Engineer: The target is 8-oxo-dGTP diphosphatase from a bacterium of the Terrabacteria group. The site consists mostly of loops, with some strand and helix, and the binder is a helical minibinder of 94 residues.

Target sequence: MTVEHRVAAAVLVRDSHVLLCHRRADRAWYPDVWDFPGGHVEDGETVVDTVRRECREELGIAAAAAHRELARWVEADEDITFVQLLRWDGTPRNLAPEEHDDVRWFALAEAVDLTLPDPRYPGLLRRVLPAE

Starting binder sequence: GLTIQEAHALFRARMHAIVEKLKGLPPKEFYREFKAHRKIALRDFWESVKENVGESPEVAKAIRDFLKQLVAELQAQLGGSPAKQKIVLQIFHR

Predicted structure:
Amino acid sequence: MTVEHRVAAAVLVRDSHVLLCHRRADRAWYPDVWDFPGGHVEDGETVVDTVRRECREELGIAAAAAHRELARWVEADEDITFVQLLRWDGTPRNLAPEEHDDVRWFALAEAVDLTLPDPRYPGLLRRVLPAE
Amino acid sequence: GLTIQEAHALFRARMHAIVEKLKGLPPKEFYREFKAHRKIALRDFWESVKENVGESPEVAKAIRDFLKQLVAELQAQLGGSPAKQKIVLQIFHR
């Protein structure tokens, strides 16, 4: 039996800032944390297909296929891959207010002090953002 | 606006109706249609409760508990279709 949840998360970096979405406190899973946009990998999708689709759906942006796979974390019931998207058209905005109540850009110093879903997030952020 | 109880009852009824309408579809088409219908229904639910969530941690918790119970109810409605039961959980989990 494979893990129940196969997830891909989009890492968007611009001007030394990363884009994060704040999950609403009333979410049944992972409430009240800042996380990357993303979602479940659908049948027939690669992880890059997934993050491009999720970014269009959640943020209204059209990302190119150019990407870098940053990490893949496998836990009890979740397999999550973090994919940096290197180029996109459009300006991110919150198209899923039923899921997120804020979408915001953060510099490294700010991002590492947020309430994040996993203690490994600061290390991941340091790989894509410059120090101070 | 709706009370929290009214919002829960409306959303519950709407989601059961969506599943009933879609349960005969093949899993791939069920996924696509359920995701689309649920997005609209959940947005309407959120609009009806969002001010209460901002004012009360107890309301946020009640909604979380309600959503988990609803997922179980929708899965039961799809008895005999593990693929569609998994789809419901996946879409709500994210």

How do the two meet?

Analyst: Binder helix 2 faces an acidic stretch that includes target Glu42, Glu98 and Glu99. Helix 3 lies along the target loop from Ala25 to Pro31, while helix 4 and the tail reach target His5, Trp29 and His40. All structures and binding changes discussed here come from computation, and none is measured.

Engineer: The first trial changes binder Arg64 to Gln in helix 3. The arginine hydrogen-bonds to the backbone of target Ala25 and rests against Asp26, Arg27, Ala28 and Pro31. What happens?

Analyst: Predicted binding is stronger, and the mutation is kept. Glutamine preserves the hydrogen bond but no longer touches target Arg27, so it may relieve repulsion between positive charges. Among shifts elsewhere, binder Arg94 gains a salt bridge with target Glu58.

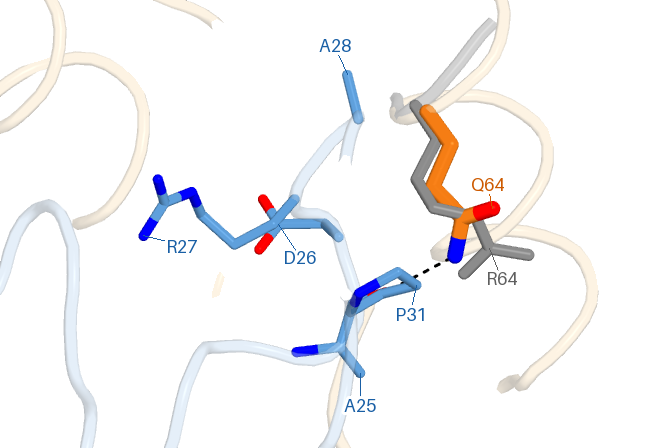
Binder Arg64 to Gln, with the old side chain gray, the new one orange, and target Ala25, Asp26, Arg27, Ala28 and Pro31 blue. These views use one predicted model apiece and draw its polar contacts as dashes; the description keeps to bonds found in a majority of the models.

Engineer: What about binder Gln64 to Glu, at that same hydrogen bond to target Ala25?

Analyst: It ranks far lower, and no reliable bound arrangement emerges, so Gln64 stays. Glutamate has a similar shape, but its side chain cannot donate a hydrogen bond, and target Asp26 probably repels its charge.

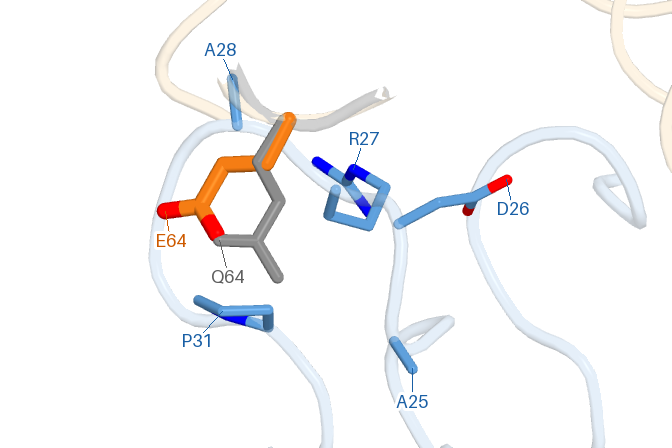
Binder Gln64 to Glu beside target Ala25, Asp26 and Arg27.

Engineer: In helix 2, binder Leu42 lies against target Glu98. How does Leu42 to Phe fare?

Analyst: The calculation strongly disfavors it, and leucine remains. Phenylalanine still touches target Glu98, while binder Lys39 loses its hydrogen bond to target Leu95 and binder Trp46 gains one to target Pro97. The larger ring may unsettle its neighbors, though these mixed changes hardly explain so large a drop.

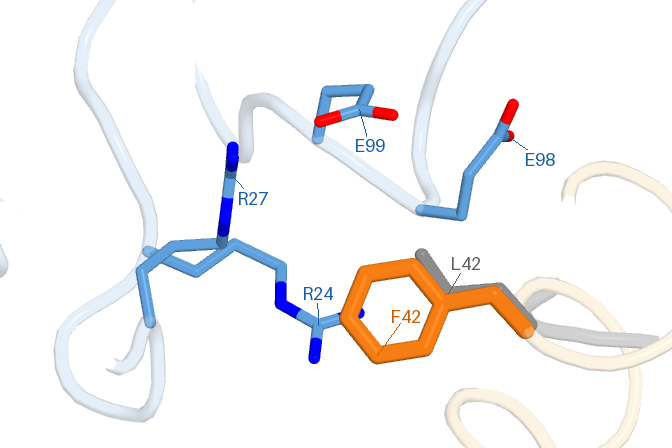
Binder Leu42 to Phe among target Arg24, Arg27, Glu98 and Glu99.

Engineer: Next is binder Ala60 to Arg, where helix 3 touches target Ala25.

Analyst: Predicted binding is weaker, so alanine is retained. Arginine touches the same residue and finds no new partner. It may bring bulk and charge that this spot cannot use.

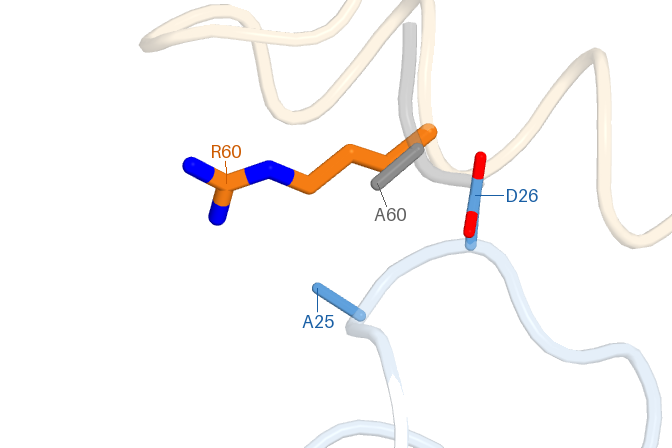
Binder Ala60 to Arg near target Ala25 and Asp26.

Engineer: Back at the glutamine that bonds to the backbone of target Ala25, what does binder Gln64 to Val do?

Analyst: It is predicted to be very damaging and is dropped. The binder's placement becomes uncertain. Valine is short, offers no side-chain hydrogen bond and suits helices less well. Together, the variants suggest that this position needs a donor with some reach, preferably uncharged.

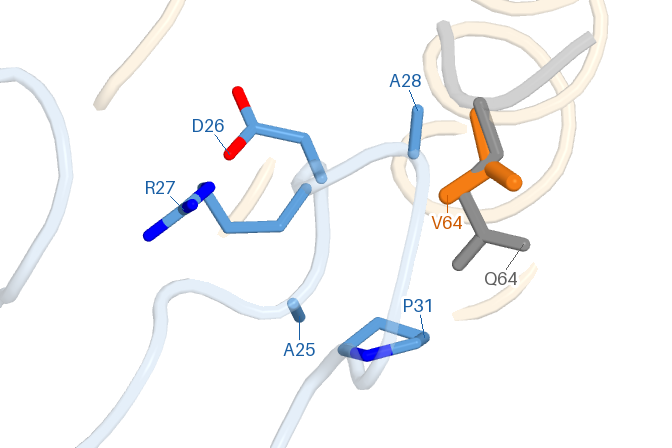
Binder Gln64 to Val facing target Ala25, Asp26, Ala28 and Pro31.

Engineer: Binder Leu89, in helix 4, nestles against target His5 and Trp29. What follows from Leu89 to Gln?

Analyst: The result is far inferior by the score, and Leu89 stays. Glutamine only grazes target Glu4 and His5 and loses Trp29. A polar amide is probably a poor replacement for a hydrophobic side chain against those rings.

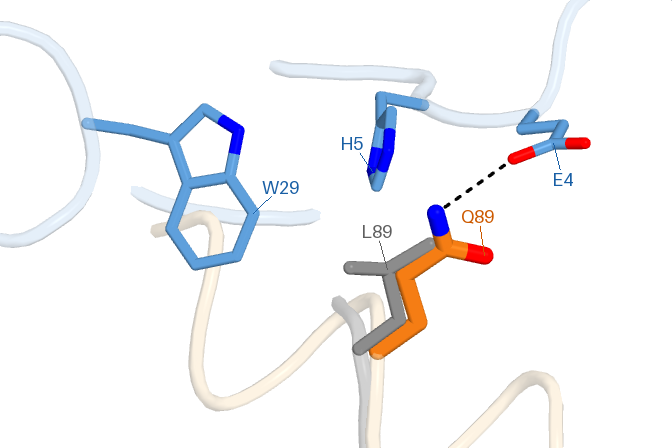
Binder Leu89 to Gln with target Glu4, His5 and Trp29.

Engineer: This trial pairs binder Arg38 to Lys with Lys39 to Glu in helix 2. Arg38 forms a salt bridge with target Glu99. Lys39 forms one with target Glu98 and hydrogen-bonds to the backbone of target Leu95.

Analyst: Predicted binding is much weaker, and neither mutation is kept. There is no dependable model of the complex. A negative charge facing the target's glutamates is the likelier cause, but the two effects cannot be separated.

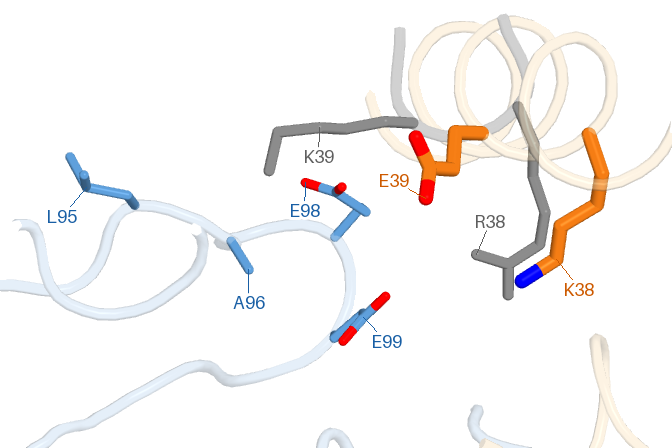
Binder Arg38 to Lys and Lys39 to Glu opposite target Leu95, Glu98 and Glu99.

Engineer: Now binder Lys21 to Ser comes with Trp46 to Tyr. Lys21, in helix 1, has no lasting contact with the target, while Trp46, in helix 2, leans on target Arg24 and Asp26.

Analyst: The pair ranks higher, and both mutations enter the best design so far. Tyr46 keeps those contacts, touches target Glu98 and hydrogen-bonds to target Asp26, although binder Val53 loses contact with that aspartate. Ser21 also lacks a steady partner. The tyrosine hydroxyl is a plausible source of the gain, but neither mutation is tested alone.

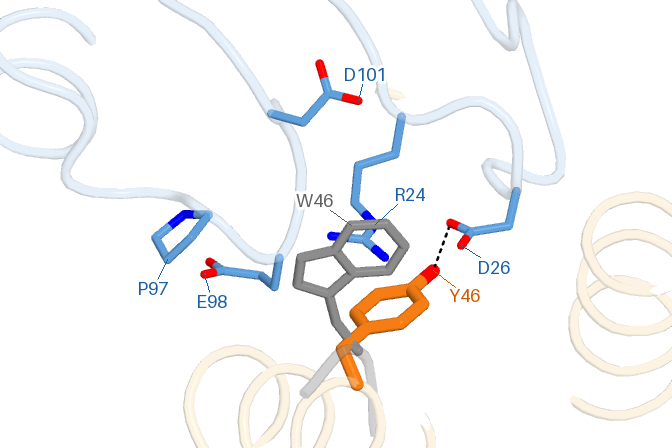
Binder Trp46 to Tyr among target Arg24, Asp26, Pro97 and Glu98.

Engineer: What about binder Lys39 to Tyr with Arg43 to Ala? Both old residues form salt bridges from helix 2 to target Glu98, and the lysine also bonds to target Leu95.

Analyst: This combination is heavily disfavored by the calculation and is discarded. The binder cannot be placed with confidence. Removing both positive charges presumably costs it its hold on the acidic loop, though each mutation's share is unknown.

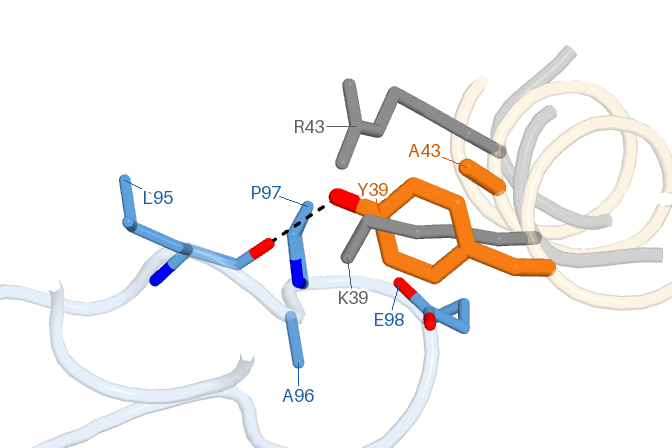
Binder Lys39 to Tyr and Arg43 to Ala beside target Leu95, Pro97 and Glu98.

Engineer: Another trial combines binder Lys68 to Asn with Leu89 to Met. Lys68, in helix 3, lies across target Ala28 and Trp29, and Leu89 now meets target Glu4, His5 and Trp29.

Analyst: It ranks far below the best design so far, so both are left behind. Methionine keeps the leucine's partners, whereas asparagine scarcely reaches target Ala28 and Trp29. That points toward lost packing from the long lysine chain, without clearing the methionine.

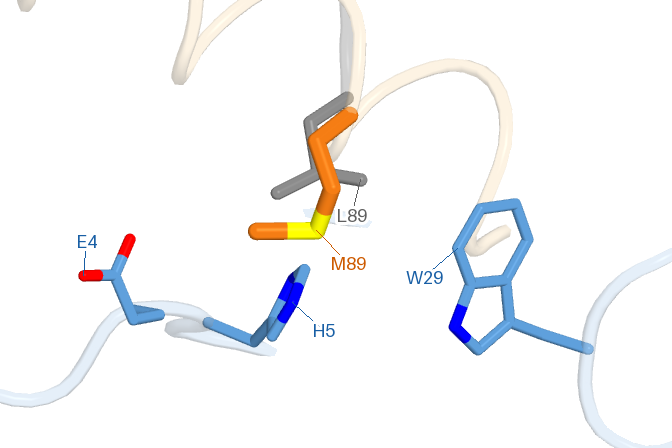
Binder Leu89 to Met with target Glu4, His5 and Trp29.

Engineer: How does binder Arg43 to Gln do, given the arginine's salt bridge to target Glu98?

Analyst: It is predicted to be tolerated, with about the same standing, and is not adopted. Glutamine touches target Glu98 and hydrogen-bonds to it, which may compensate for the missing salt bridge.

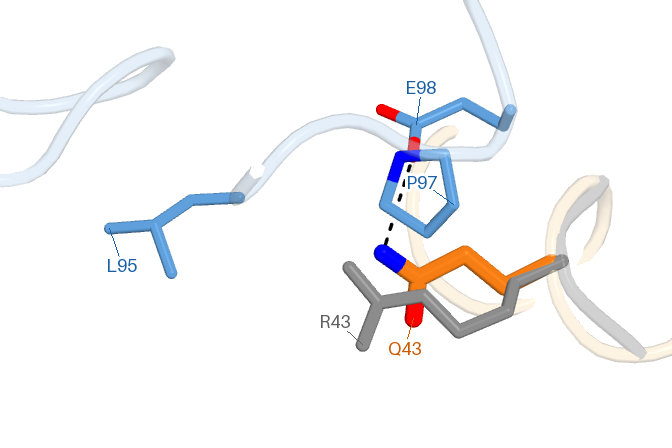
Binder Arg43 to Gln near target Leu95, Pro97 and Glu98.

Engineer: And binder Leu89 to Ala, where the leucine sits against target Glu4, His5 and Trp29?

Analyst: Predicted binding weakens, and leucine keeps its place. Alanine makes only a glancing contact with target His5. Like glutamine, it loses target Trp29, suggesting that this position needs both size and hydrophobic character.

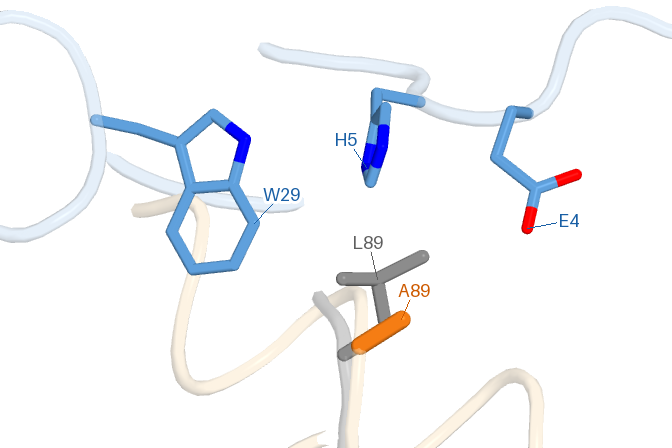
Binder Leu89 to Ala facing target Glu4, His5 and Trp29.

Engineer: Binder Ile63, in helix 3, touches target Asp26. What does Ile63 to Val change?

Analyst: The designs are about level by the score, and Ile63 stays. Valine still reaches target Asp26, and binder Val53 regains its contact there. The extra carbon of isoleucine appears to matter little.

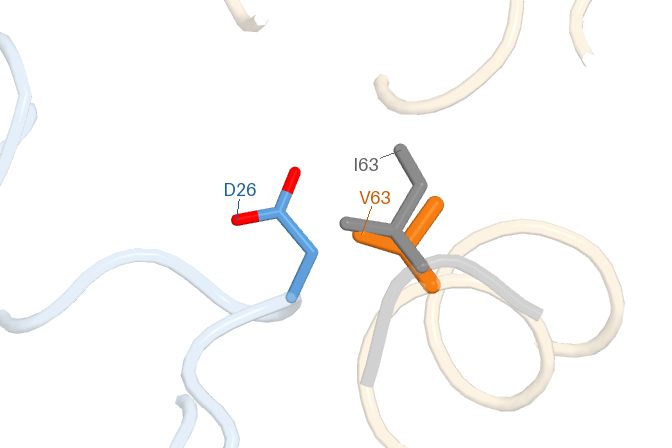
Binder Ile63 to Val next to target Asp26.

Engineer: Next is binder Tyr31 to Arg in helix 2. The tyrosine rests on target Glu42.

Analyst: The calculation favors this one, and it is carried forward. Arginine also rests on target Glu42. A positive charge plausibly suits that acidic neighbor, although no salt bridge appears in the model.

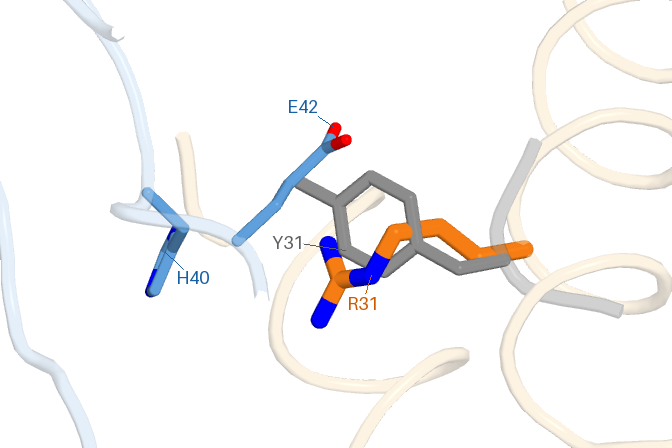
Binder Tyr31 to Arg near target His40 and Glu42.

Engineer: With binder Arg31 in place, Arg43 to Gln comes up again. Here Arg43 touches target Pro97 and keeps its salt bridge to Glu98.

Analyst: Predicted binding is essentially unchanged, so Arg43 remains. Glutamine again lies against target Glu98 and hydrogen-bonds to it, supporting the idea that a neutral donor can substitute for the charge here.

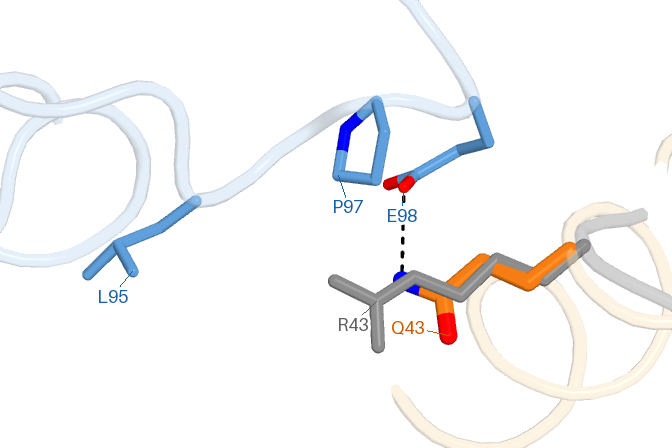
Binder Arg43 to Gln alongside target Leu95, Pro97 and Glu98.

Engineer: Binder Ile91, in helix 4, makes no consistent contact with the target. What about Ile91 to Leu?

Analyst: It is predicted to be advantageous and is kept. Leucine only brushes target Glu99, and binder Arg94 loses backbone hydrogen bonds to target Arg23 and Arg27, so the contacts do not explain the gain. Leucine may simply fit the helix better.

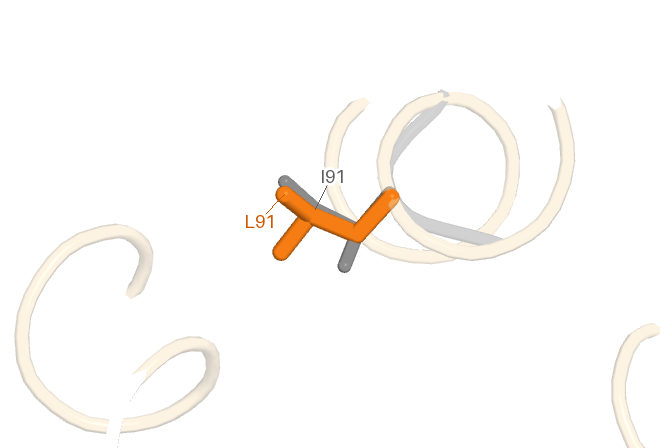
Binder Ile91 to Leu, with no target residue near enough to be drawn.

Engineer: Which design is best overall?

Analyst: The one carrying binder Lys21 to Ser, Tyr31 to Arg, Trp46 to Tyr, Arg64 to Gln and Ile91 to Leu. It ranks far higher than the starting design, and its interface is predicted with confidence.

Final binder sequence: GLTIQEAHALFRARMHAIVESLKGLPPKEFRREFKAHRKIALRDFYESVKENVGESPEVAKAIQDFLKQLVAELQAQLGGSPAKQKIVLQLFHR

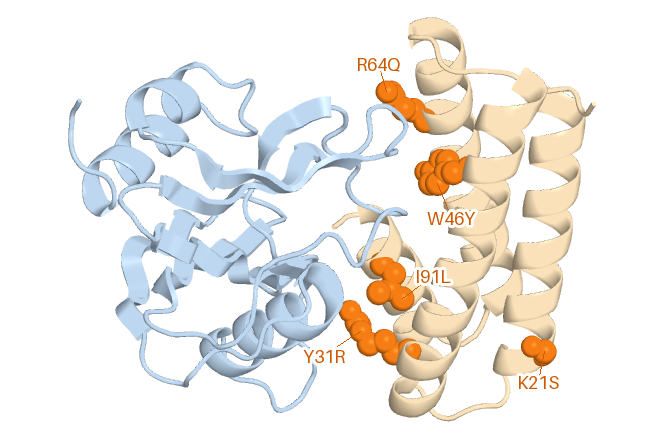
The whole final complex, with the target pale blue, the binder pale orange and the side chains that differ from the start as orange spheres.

Engineer: What does this target want from a binder?

Analyst: Along binder helix 2, the predictions favor positive side chains facing the target's glutamates. Arg31 and Lys35 face target Glu42, Arg38 pairs with target Glu99, and Lys39 pairs with target Glu98. Binder position 43 accepts either arginine or glutamine, while position 42 prefers leucine to phenylalanine.

Around target Ala25 and Asp26, they favor neutral hydrogen-bond donors: binder Gln64 and probably Tyr46, which arrives together with Ser21. Nearby, binder position 60 does better with alanine than arginine, and position 63 takes isoleucine or valine.

Target Trp29 appears to want nonpolar surface against it, supplied by binder Leu89, Val71, Phe92, the ring of His93 and the long chain of Lys68. Leucine is favored at binder position 91 despite little contact. In the final model, binder Gln90 also meets target Glu4 and His40, and binder Arg94 forms salt bridges with target Asp35 and Glu78, though no trial tests either position.

The predictions argue against glutamate or valine at binder position 64, phenylalanine at 42, arginine at 60, and small or polar residues at 89. They also advise caution in removing the charge at 39 or shortening the side chain at 68, although that evidence comes only from paired mutations.